# A nanobody against ribonuclease VapC, one side chain at a time

The site on the bacterial ribonuclease VapC posed a problem of mixed chemistry. Its largely helical surface placed leucine, isoleucine and proline beside lysine, arginine and glutamate. A binder had to cover the nonpolar side chains without stripping water from charged groups that it could not partner.

Target sequence: MILDTSALIAILKGEPDAKRFTDAIEAASIRRLSAATYLEVAIVADRNGNPLIALRLDEMLREAAVTIEPVTPEQARIARQAYRDFGKGSGHPARLNFGDCFGYALARATGEPLLFKGDDFSHTDLTPAISGSGRGSGEP

Starting nanobody sequence: QLQLVESGGGLVQAGGSLRLSCTASGSTDSMGWFRQGPGKEREFVAYISSSGGSTYYADSVKGRFTISRDNAKNTLYLQMNSLKSEDTAVYYCAALSEEELFKVVWGKGTRVTVSS

This is the structural model for those sequences.
């Protein structure tokens, strides 16, 4: 399971759907985070200016045994193609930004589902880690 | 509204010990201690997880200070040993809200003075 920034931020902010994401993370056999996605989330946590928030993020990732994966040249090539196909200005409804492309690339390189919040990735060829991401509840 | 009240500050001789306490008006997530020395910016001292299972320290206090918590009493502690003059500061308790993790609540501080 690959973790996107949107899912981790929902957990850190205590958004209403945070429990869906924490339950999915706990149920997974393996959890991966792109090093670029880690930096993006860490910047959001650090912008608060309080080290408690930054330390809480790192504690959460350690407790969940999340593996931070390097960004490889293969992943960079996949991310480049993903931005051409799904990126802002492509005309595609996904409208992935720069940061989204790293989560996409890691999910494609591993063949693993992506855990995300919102609608953008639902328009891509990735498998969602939870049903109904960016929509209402799904079927059992 | 969550409130934090520090106590245990005072005057102590170099090489001495002091224990700070911080009582919260309700349950908290992670907590920590910060300090502000004369003419300095507030700096991180120590962190403890909501369960108490994980702790982190600033390099300047490692091996001398111990953070702990008693969740039954909603109380955070800082045991300060081998005190130095550079430890002289106002010490602040901080906590993350259980409801809003980006919301930090601060105490009013307690003064620690280390004399030579």
């Amino acid at each position: 399971m690959i973790l996107d920034t949107s899912a981790l931020i929902a957990i850190l902010k205590g958004e209403p759907d945070a429990k869906r994401f924490t339950d999915a993370i706990e149920a997974a056999s393996i959890r991966r985070l792109s090093a670029a996605t880690y930096l993006e989330v860490a910047i959001v946590a650090d912008r608060n200016g309080n080290p408690l928030i930054a330390l809480r993020l790192d504690e959460m990732l350690r407790e969940a045994a999340v593996t931070i994966e390097p960004v490889t040249p293969e992943q960079a090539r996949i991310a480049r193609q993903a931005y051409r196909d799904f990126g802002k200005g492509s005309g595609h409804p996904a409208r992935l930004n720069f940061g989204d492309c790293f989560g996409y690339a890691l999910a494609r390189a591993t063949g693993e589902p992506l855990l995300f919040k919102g609608d953008d990735f639902s328009h891509t060829d990735l498998t969602p880690a939870i049903s109904g991401s960016g929509r209402g509840s799904g079927e059992p | 509204q969550l409130q934090l009240v520090e106590s245990g500050g005072g005057l102590v001789q170099a090489g001495g010990s002091l224990r700070l306490s911080c009582t919260a008006s309700g349950s908290t997530d992670s907590m920590g201690w910060f300090r502000q020395g004369p003419g300095k910016e507030r700096e991180f001292v120590a962190y403890i997880s909501s369960s108490g299972g994980s702790t982190y320290y600033a390099d300047s206090v490692k091996g001398r200070f111990t953070i702990s918590r008693d969740n039954a009493k909603n109380t955070l502690y800082l045991q300060m040993n081998s005190l130095k003059s550079e430890d002289t500061a106002v010490y602040y308790c901080a906590a993350l809200s259980e409801e809003e993790l980006f919301k930090v609540v601060w105490g009013k501080g307690t003064r620690v003075t280390v004399s030579s």

All structures and outcomes here were computed by a model, and none was measured in an assay. Residues were numbered sequentially along each chain, not by an antibody scheme.

In the starting complex, the binder's Phe34, Phe44, Tyr47, Tyr56, Leu96 and Val104 lay along the target's Pro51, Leu52, Ile53 and Leu55, while binder Leu101 and Phe102 reached target Leu12. Each variant carried one binder mutation and was compared with the parent sequence, meaning the best design up to that point.

## Val104 to Asn

Changing Val104 to Asn decreased predicted affinity. The valine had rested against the target's Asn50 and Ile53, and the variant could not be placed reliably. Asparagine is close to valine in size, but its amide needs hydrogen bonds that isoleucine's side chain cannot supply, so polarity was the likely problem. Valine stayed.

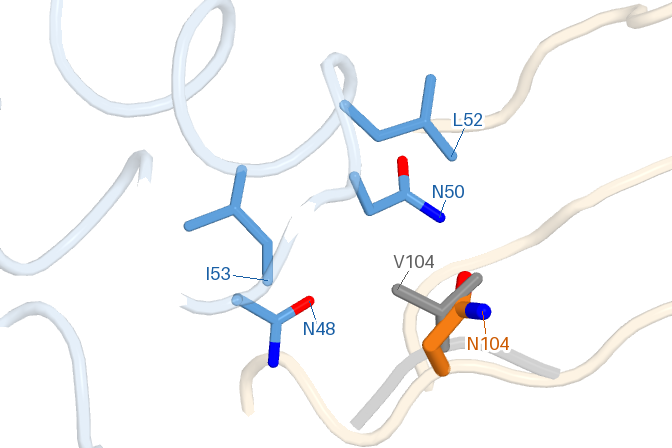
Val104 to Asn overlaid on the parent's pose, with the old side chain gray, the new one orange, and target Asn48, Asn50, Leu52 and Ile53 blue. In every panel, a dashed line is a polar contact in that particular model; the description keeps to bonds found in a majority of the models.

## Tyr47 to Asn

Predicted affinity fell when Tyr47 was mutated to Asn. The tyrosine had covered target Leu52 and Leu55 and formed a hydrogen bond with target Glu59. No dependable pose emerged with asparagine, which was probably too short and polar to replace a ring lying over leucines. The mutation was dropped.

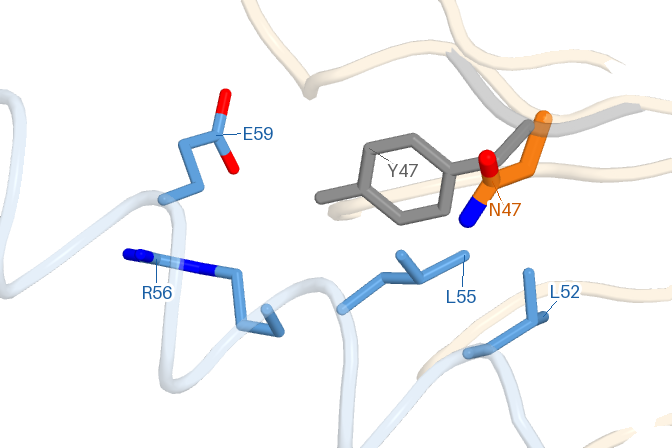
Tyr47 to Asn overlaid on the parent's pose, beside target Leu52, Leu55, Arg56 and Glu59.

## Tyr56 to Gly

The Tyr56 to Gly variant showed a large decrease in predicted affinity. Tyrosine had touched target Leu55 and hydrogen-bonded to target Arg62, whereas the variant's binding mode was uncertain. Glycine removes the side chain and also loosens the backbone, and either effect could have contributed. The parent sequence was unchanged.

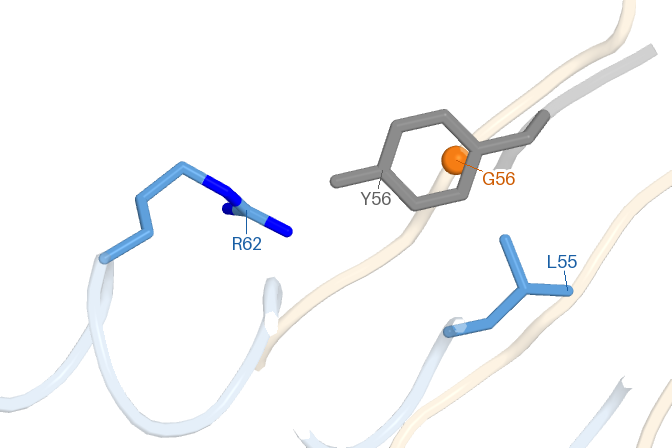
Tyr56 to Gly, shown with target Leu55 and Arg62.

## Glu99 to Ser

Mutating Glu99 to Ser greatly increased predicted affinity. Glutamate had only grazed target Lys13, and serine made similarly faint contact with Lys13 and Gly14. The clearer differences lay nearby, where binder Leu101 gained a backbone-to-backbone hydrogen bond with target Leu12 and contact with target Arg56.

The smaller, neutral residue may have let the binder's loop settle more closely, acting through its neighbors. This variant became the parent sequence.

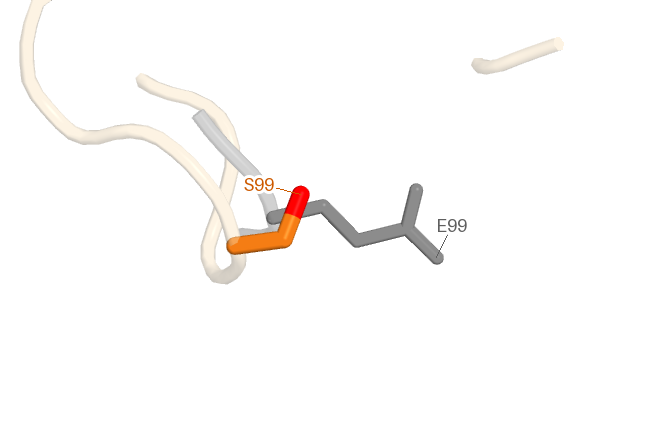
Glu99 to Ser, with no target residue near enough to be drawn.

## Gly32 to Leu

With Gly32 changed to Leu, predicted affinity dropped steeply. Glycine had been just within reach of target Leu52, and the model found no trustworthy arrangement for the variant. A leucine beside a leucine can look attractive, but hydrophobic contact requires room, and this position probably had little. Glycine was retained.

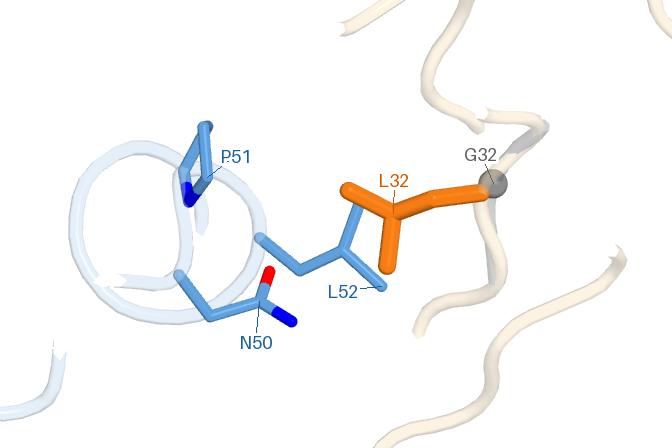
Gly32 to Leu overlaid on the parent's pose, near target Asn50, Pro51 and Leu52.

## Phe102 to Met

An increase in predicted affinity followed the mutation of Phe102 to Met. In the parent's model, the ring had contacted target Leu12, Lys13, Val44, Ala45, Asn48 and Ile53. Methionine gave up Ala45 and Asn48, kept the rest, and formed a main-chain hydrogen bond with the backbone of Leu12. Binder Glu100 also came to lie against target Lys13.

A flexible nonpolar chain may have fitted this surface more comfortably than a rigid ring, despite touching less of it. Met102 was carried forward with Ser99.

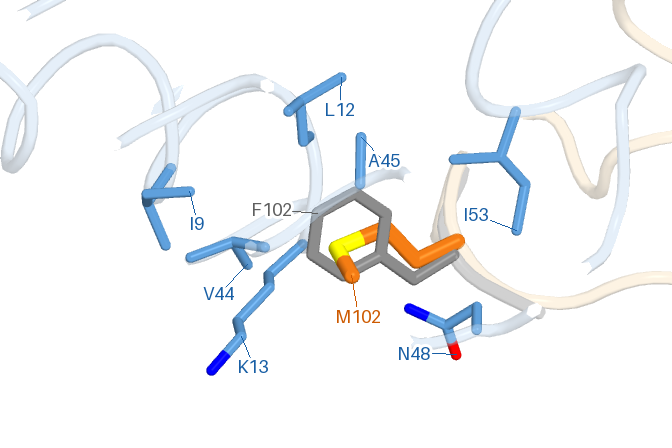
Phe102 to Met among target residues including Leu12, Lys13, Val44, Ala45, Asn48 and Ile53.

## Leu96 to Lys

Leu96 to Lys sharply decreased predicted affinity. Leucine had nestled against target Leu52, Ile53 and Arg56, while the lysine variant lacked a reliable pose. Its positive charge would presumably have been partly buried among nonpolar groups and close to an arginine, both costly circumstances. Leucine remained.

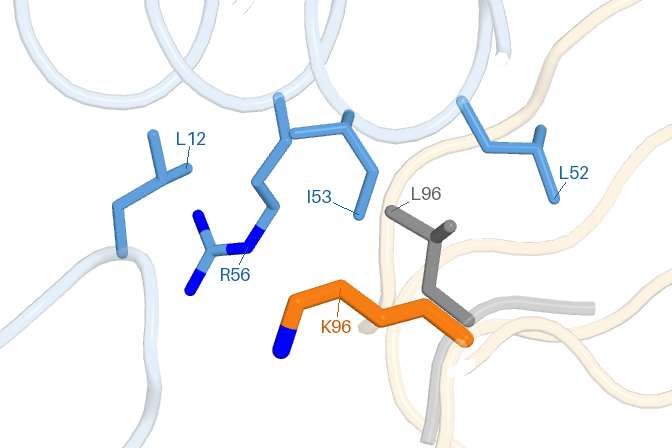
Leu96 to Lys, with target Leu12, Leu52, Ile53 and Arg56.

## Tyr47 to Phe

Predicted affinity was essentially unchanged by Tyr47 to Phe. Removing the hydroxyl ended the hydrogen bond to target Glu59, but the ring still covered target Leu52 and Leu55 and now reached Arg56. Elsewhere, binder Ser49 gained packing against target Glu59, and binder Glu100 lost its packing against target Lys13.

Set beside the asparagine result, this suggested that the ring mattered more than its hydroxyl. The parent sequence kept tyrosine.

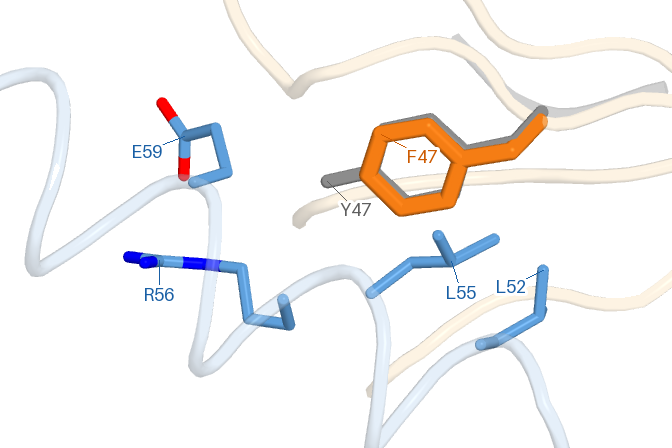
Tyr47 to Phe, facing target Leu52, Leu55, Arg56 and Glu59.

## Ala95 to Met

The mutation of Ala95 to Met lowered predicted affinity. Both residues merely brushed target Leu52, so the contacts did not explain the decrease. The longer side chain might have disturbed the nanobody's own packing. Alanine was kept.

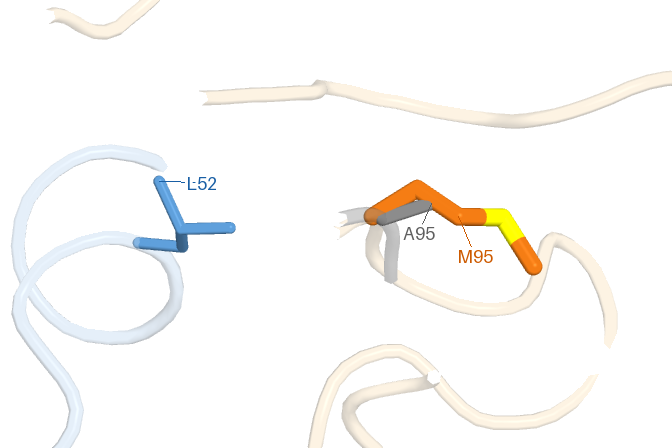
Ala95 to Met, shown with target Leu52.

## Tyr47 to Lys

Changing Tyr47 to Lys brought a large decrease in predicted affinity. Lysine still lay across target Leu52 and Leu55, and it replaced the hydrogen bond to Glu59 with a salt bridge. However, packing was lost between binder Asp29 and target Arg56, binder Leu96 and target Ile53, and binder Glu100 and target Lys13.

A slender, charged chain apparently could not support the surrounding interface as a ring did, even with an opposite charge to pair with. Tyrosine stayed.

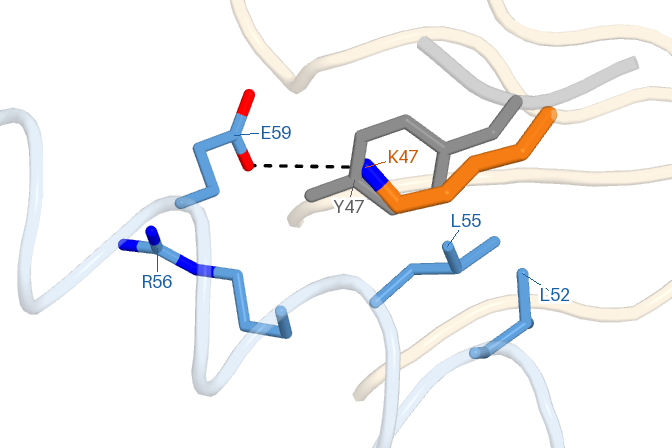
Tyr47 to Lys, alongside target Leu52, Leu55, Arg56 and Glu59.

## Glu100 to Asp

Predicted affinity rose when Glu100 was shortened to Asp. Both acids lay against target Lys13, and the backbone hydrogen bond between binder Met102 and target Leu12 disappeared, so the contacts offered no clear reason for the increase. Aspartate carries the same charge on a less flexible side chain and may have suited the loop better. Asp100 joined Ser99 and Met102 in the parent sequence.

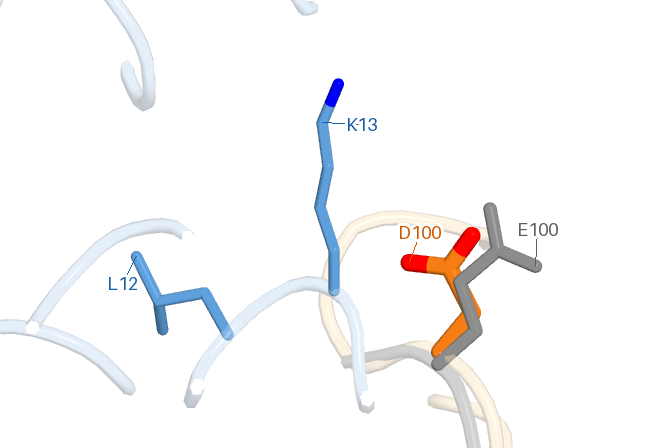
Glu100 to Asp, near target Leu12 and Lys13.

## Asp29 to Arg

Asp29 to Arg decreased predicted affinity by a wide margin. Aspartate had formed a salt bridge with target Arg56, and the mutation put a positive charge beside that same arginine. Binder Leu101 also lost its contact with it. Turning attraction into repulsion was the most plausible cause, and the variant was set aside.

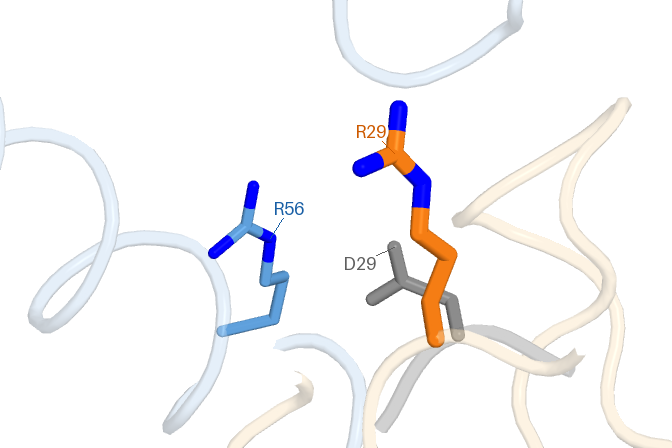
Asp29 to Arg, shown with target Arg56.

## Ser99 to Thr

Mutating Ser99 to Thr left predicted affinity about where it had been. Like serine, threonine only skimmed target Lys13 and Gly14. The extra methyl group seemed to be tolerated, consistent with a preference for a small, neutral residue over glutamate. Serine was retained.

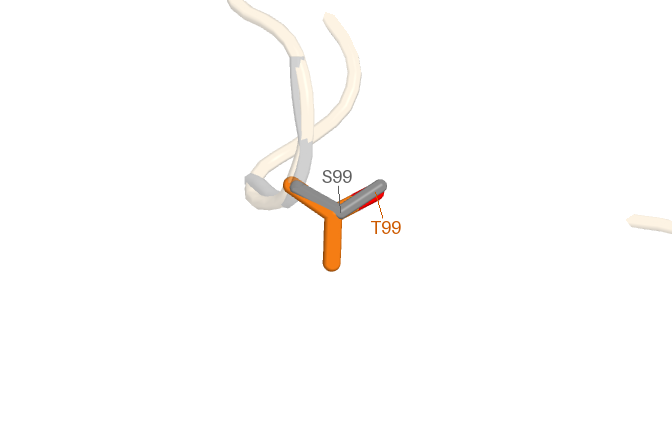
Ser99 to Thr, with no target residue close enough to appear.

## Tyr56 to Glu

The Tyr56 to Glu variant roughly matched the parent sequence in predicted affinity. In this parent, tyrosine contacted target Leu55 but no longer hydrogen-bonded to target Arg62. Glutamate preserved the Leu55 contact, perhaps through its methylene groups, which suggested that a ring was dispensable here. The mutation was not adopted.

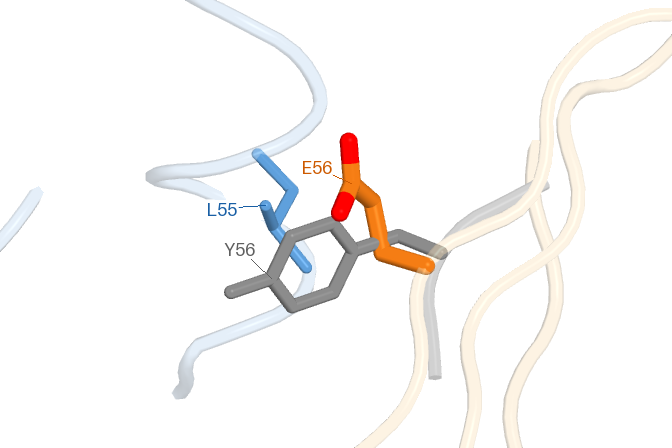
Tyr56 to Glu, beside target Leu55.

## Leu96 to Val

There was no appreciable change in predicted affinity from Leu96 to Val. Leucine had reached target Leu52, Ile53 and Arg56, whereas valine reached only Leu52. Target Glu59 exchanged its hydrogen bond with binder Tyr47 for one with binder Ser54. Binder Val104 gained contact with target Leu52, and binder Leu101 lost contact with target Arg56.

The interface seemed able to adjust around a smaller hydrophobic residue, as it had not around lysine. The parent sequence kept leucine.

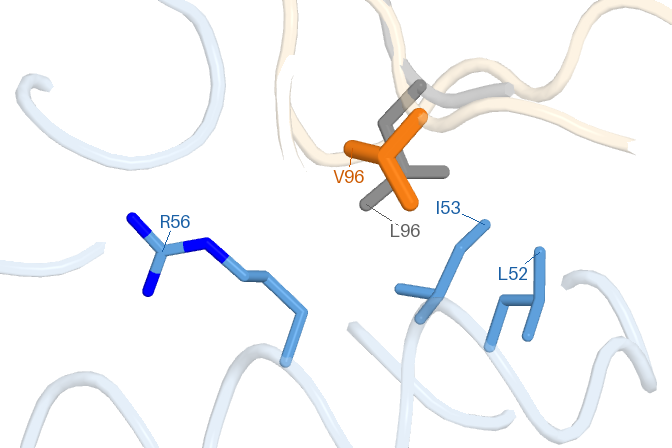
Leu96 to Val, with target Leu52, Ile53 and Arg56.

## Gly32 to Leu, with Asp100 and Met102 present

Gly32 to Leu, repeated on the updated parent sequence, greatly decreased predicted affinity. Glycine had again made only glancing contact with target Leu52, and the variant again could not be positioned with confidence. The recurrence supported a local shortage of space that the intervening mutations had not relieved. Glycine stayed.

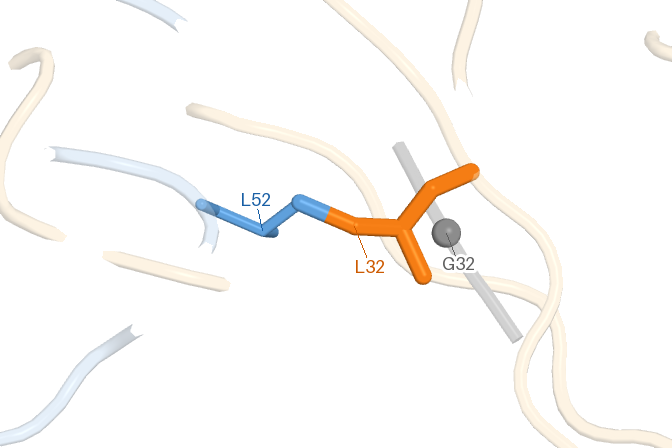
Gly32 to Leu, shown with target Leu52.

## Tyr56 to Val

Predicted affinity held steady when Tyr56 was changed to Val. Valine maintained the contact with target Leu55, as glutamate had. This position appeared to need a side chain without being particular about its kind, although glycine had been tested on an earlier parent in which tyrosine also bonded to target Arg62. Tyrosine remained.

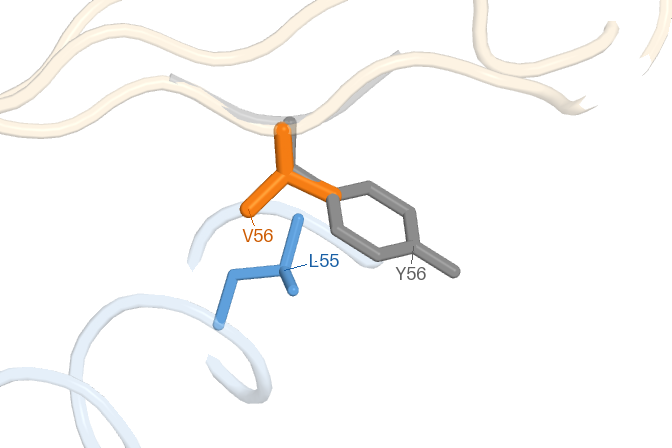
Tyr56 to Val, next to target Leu55.

## Asp29 to Tyr

A large fall in predicted affinity accompanied Asp29 to Tyr. The salt bridge to target Arg56 vanished, and tyrosine found no consistent partner on the target. Binder Leu96 lost contact with that arginine, while binder Leu101 gave up its packing and backbone hydrogen bond with target Leu12 and met target Lys13 and Gly14 instead.

Because a neutral replacement was also costly, the acid itself probably mattered, beyond simply avoiding repulsion, though both replacements added bulk too. Aspartate was kept.

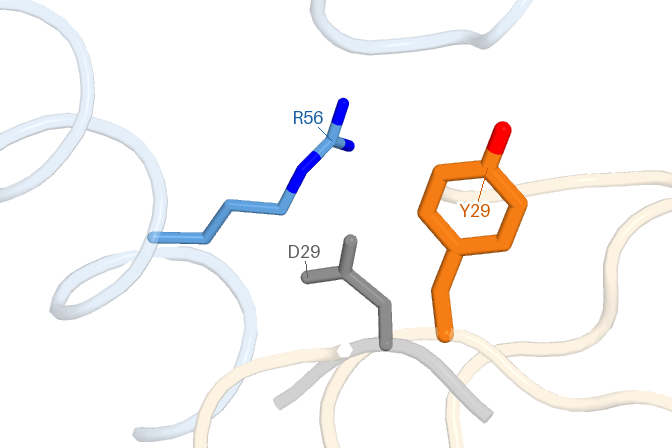
Asp29 to Tyr, shown with target Arg56.

## The design combining Glu99 to Ser, Glu100 to Asp and Phe102 to Met

The best design carried Glu99 to Ser, Glu100 to Asp and Phe102 to Met, all in the nanobody's third hypervariable loop. Its predicted affinity was far higher than that of the starting sequence, and its interface was modelled with confidence.

Final nanobody sequence: QLQLVESGGGLVQAGGSLRLSCTASGSTDSMGWFRQGPGKEREFVAYISSSGGSTYYADSVKGRFTISRDNAKNTLYLQMNSLKSEDTAVYYCAALSESDLMKVVWGKGTRVTVSS

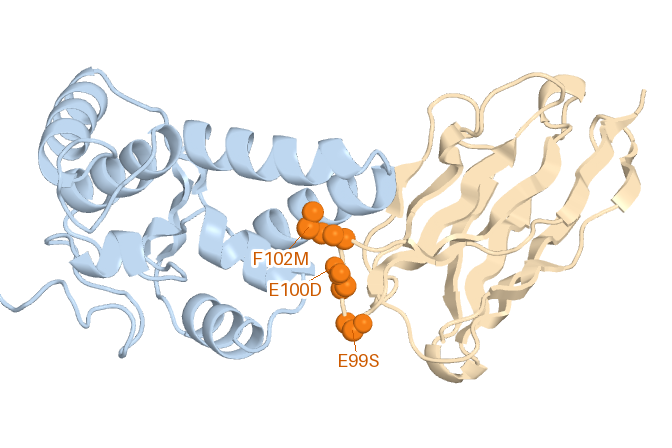
The whole final complex, with the target pale blue, the binder pale orange, and the changed side chains of Ser99, Asp100 and Met102 as orange spheres.

## What this site wanted from a binder

The predictions favored nonpolar cover for the target's Pro51, Leu52, Ile53 and Leu55. On the binder, that meant tyrosine or phenylalanine at position 47, leucine or valine at 96, and valine at 104. Binder Phe34 and Phe44 shared this surface but were never varied. Position 56 accepted quite different side chains, each of which reached target Leu55.

Around that core, the predictions favored aspartate at binder position 29 to pair with target Arg56. In the loop facing target Leu12 and Lys13, they favored serine or threonine at 99, aspartate over glutamate at 100, and flexible, nonpolar methionine at 102, with binder Leu101 hydrogen-bonded to the target's backbone.

The mutations to avoid, on the same computed evidence, were lysine at binder position 47 or 96, asparagine at 47 or 104, glycine at 56, and a bulky, nonacidic residue at 29. Binder Gly32 and Ala95 hardly met the target, yet the predictions favored keeping both small.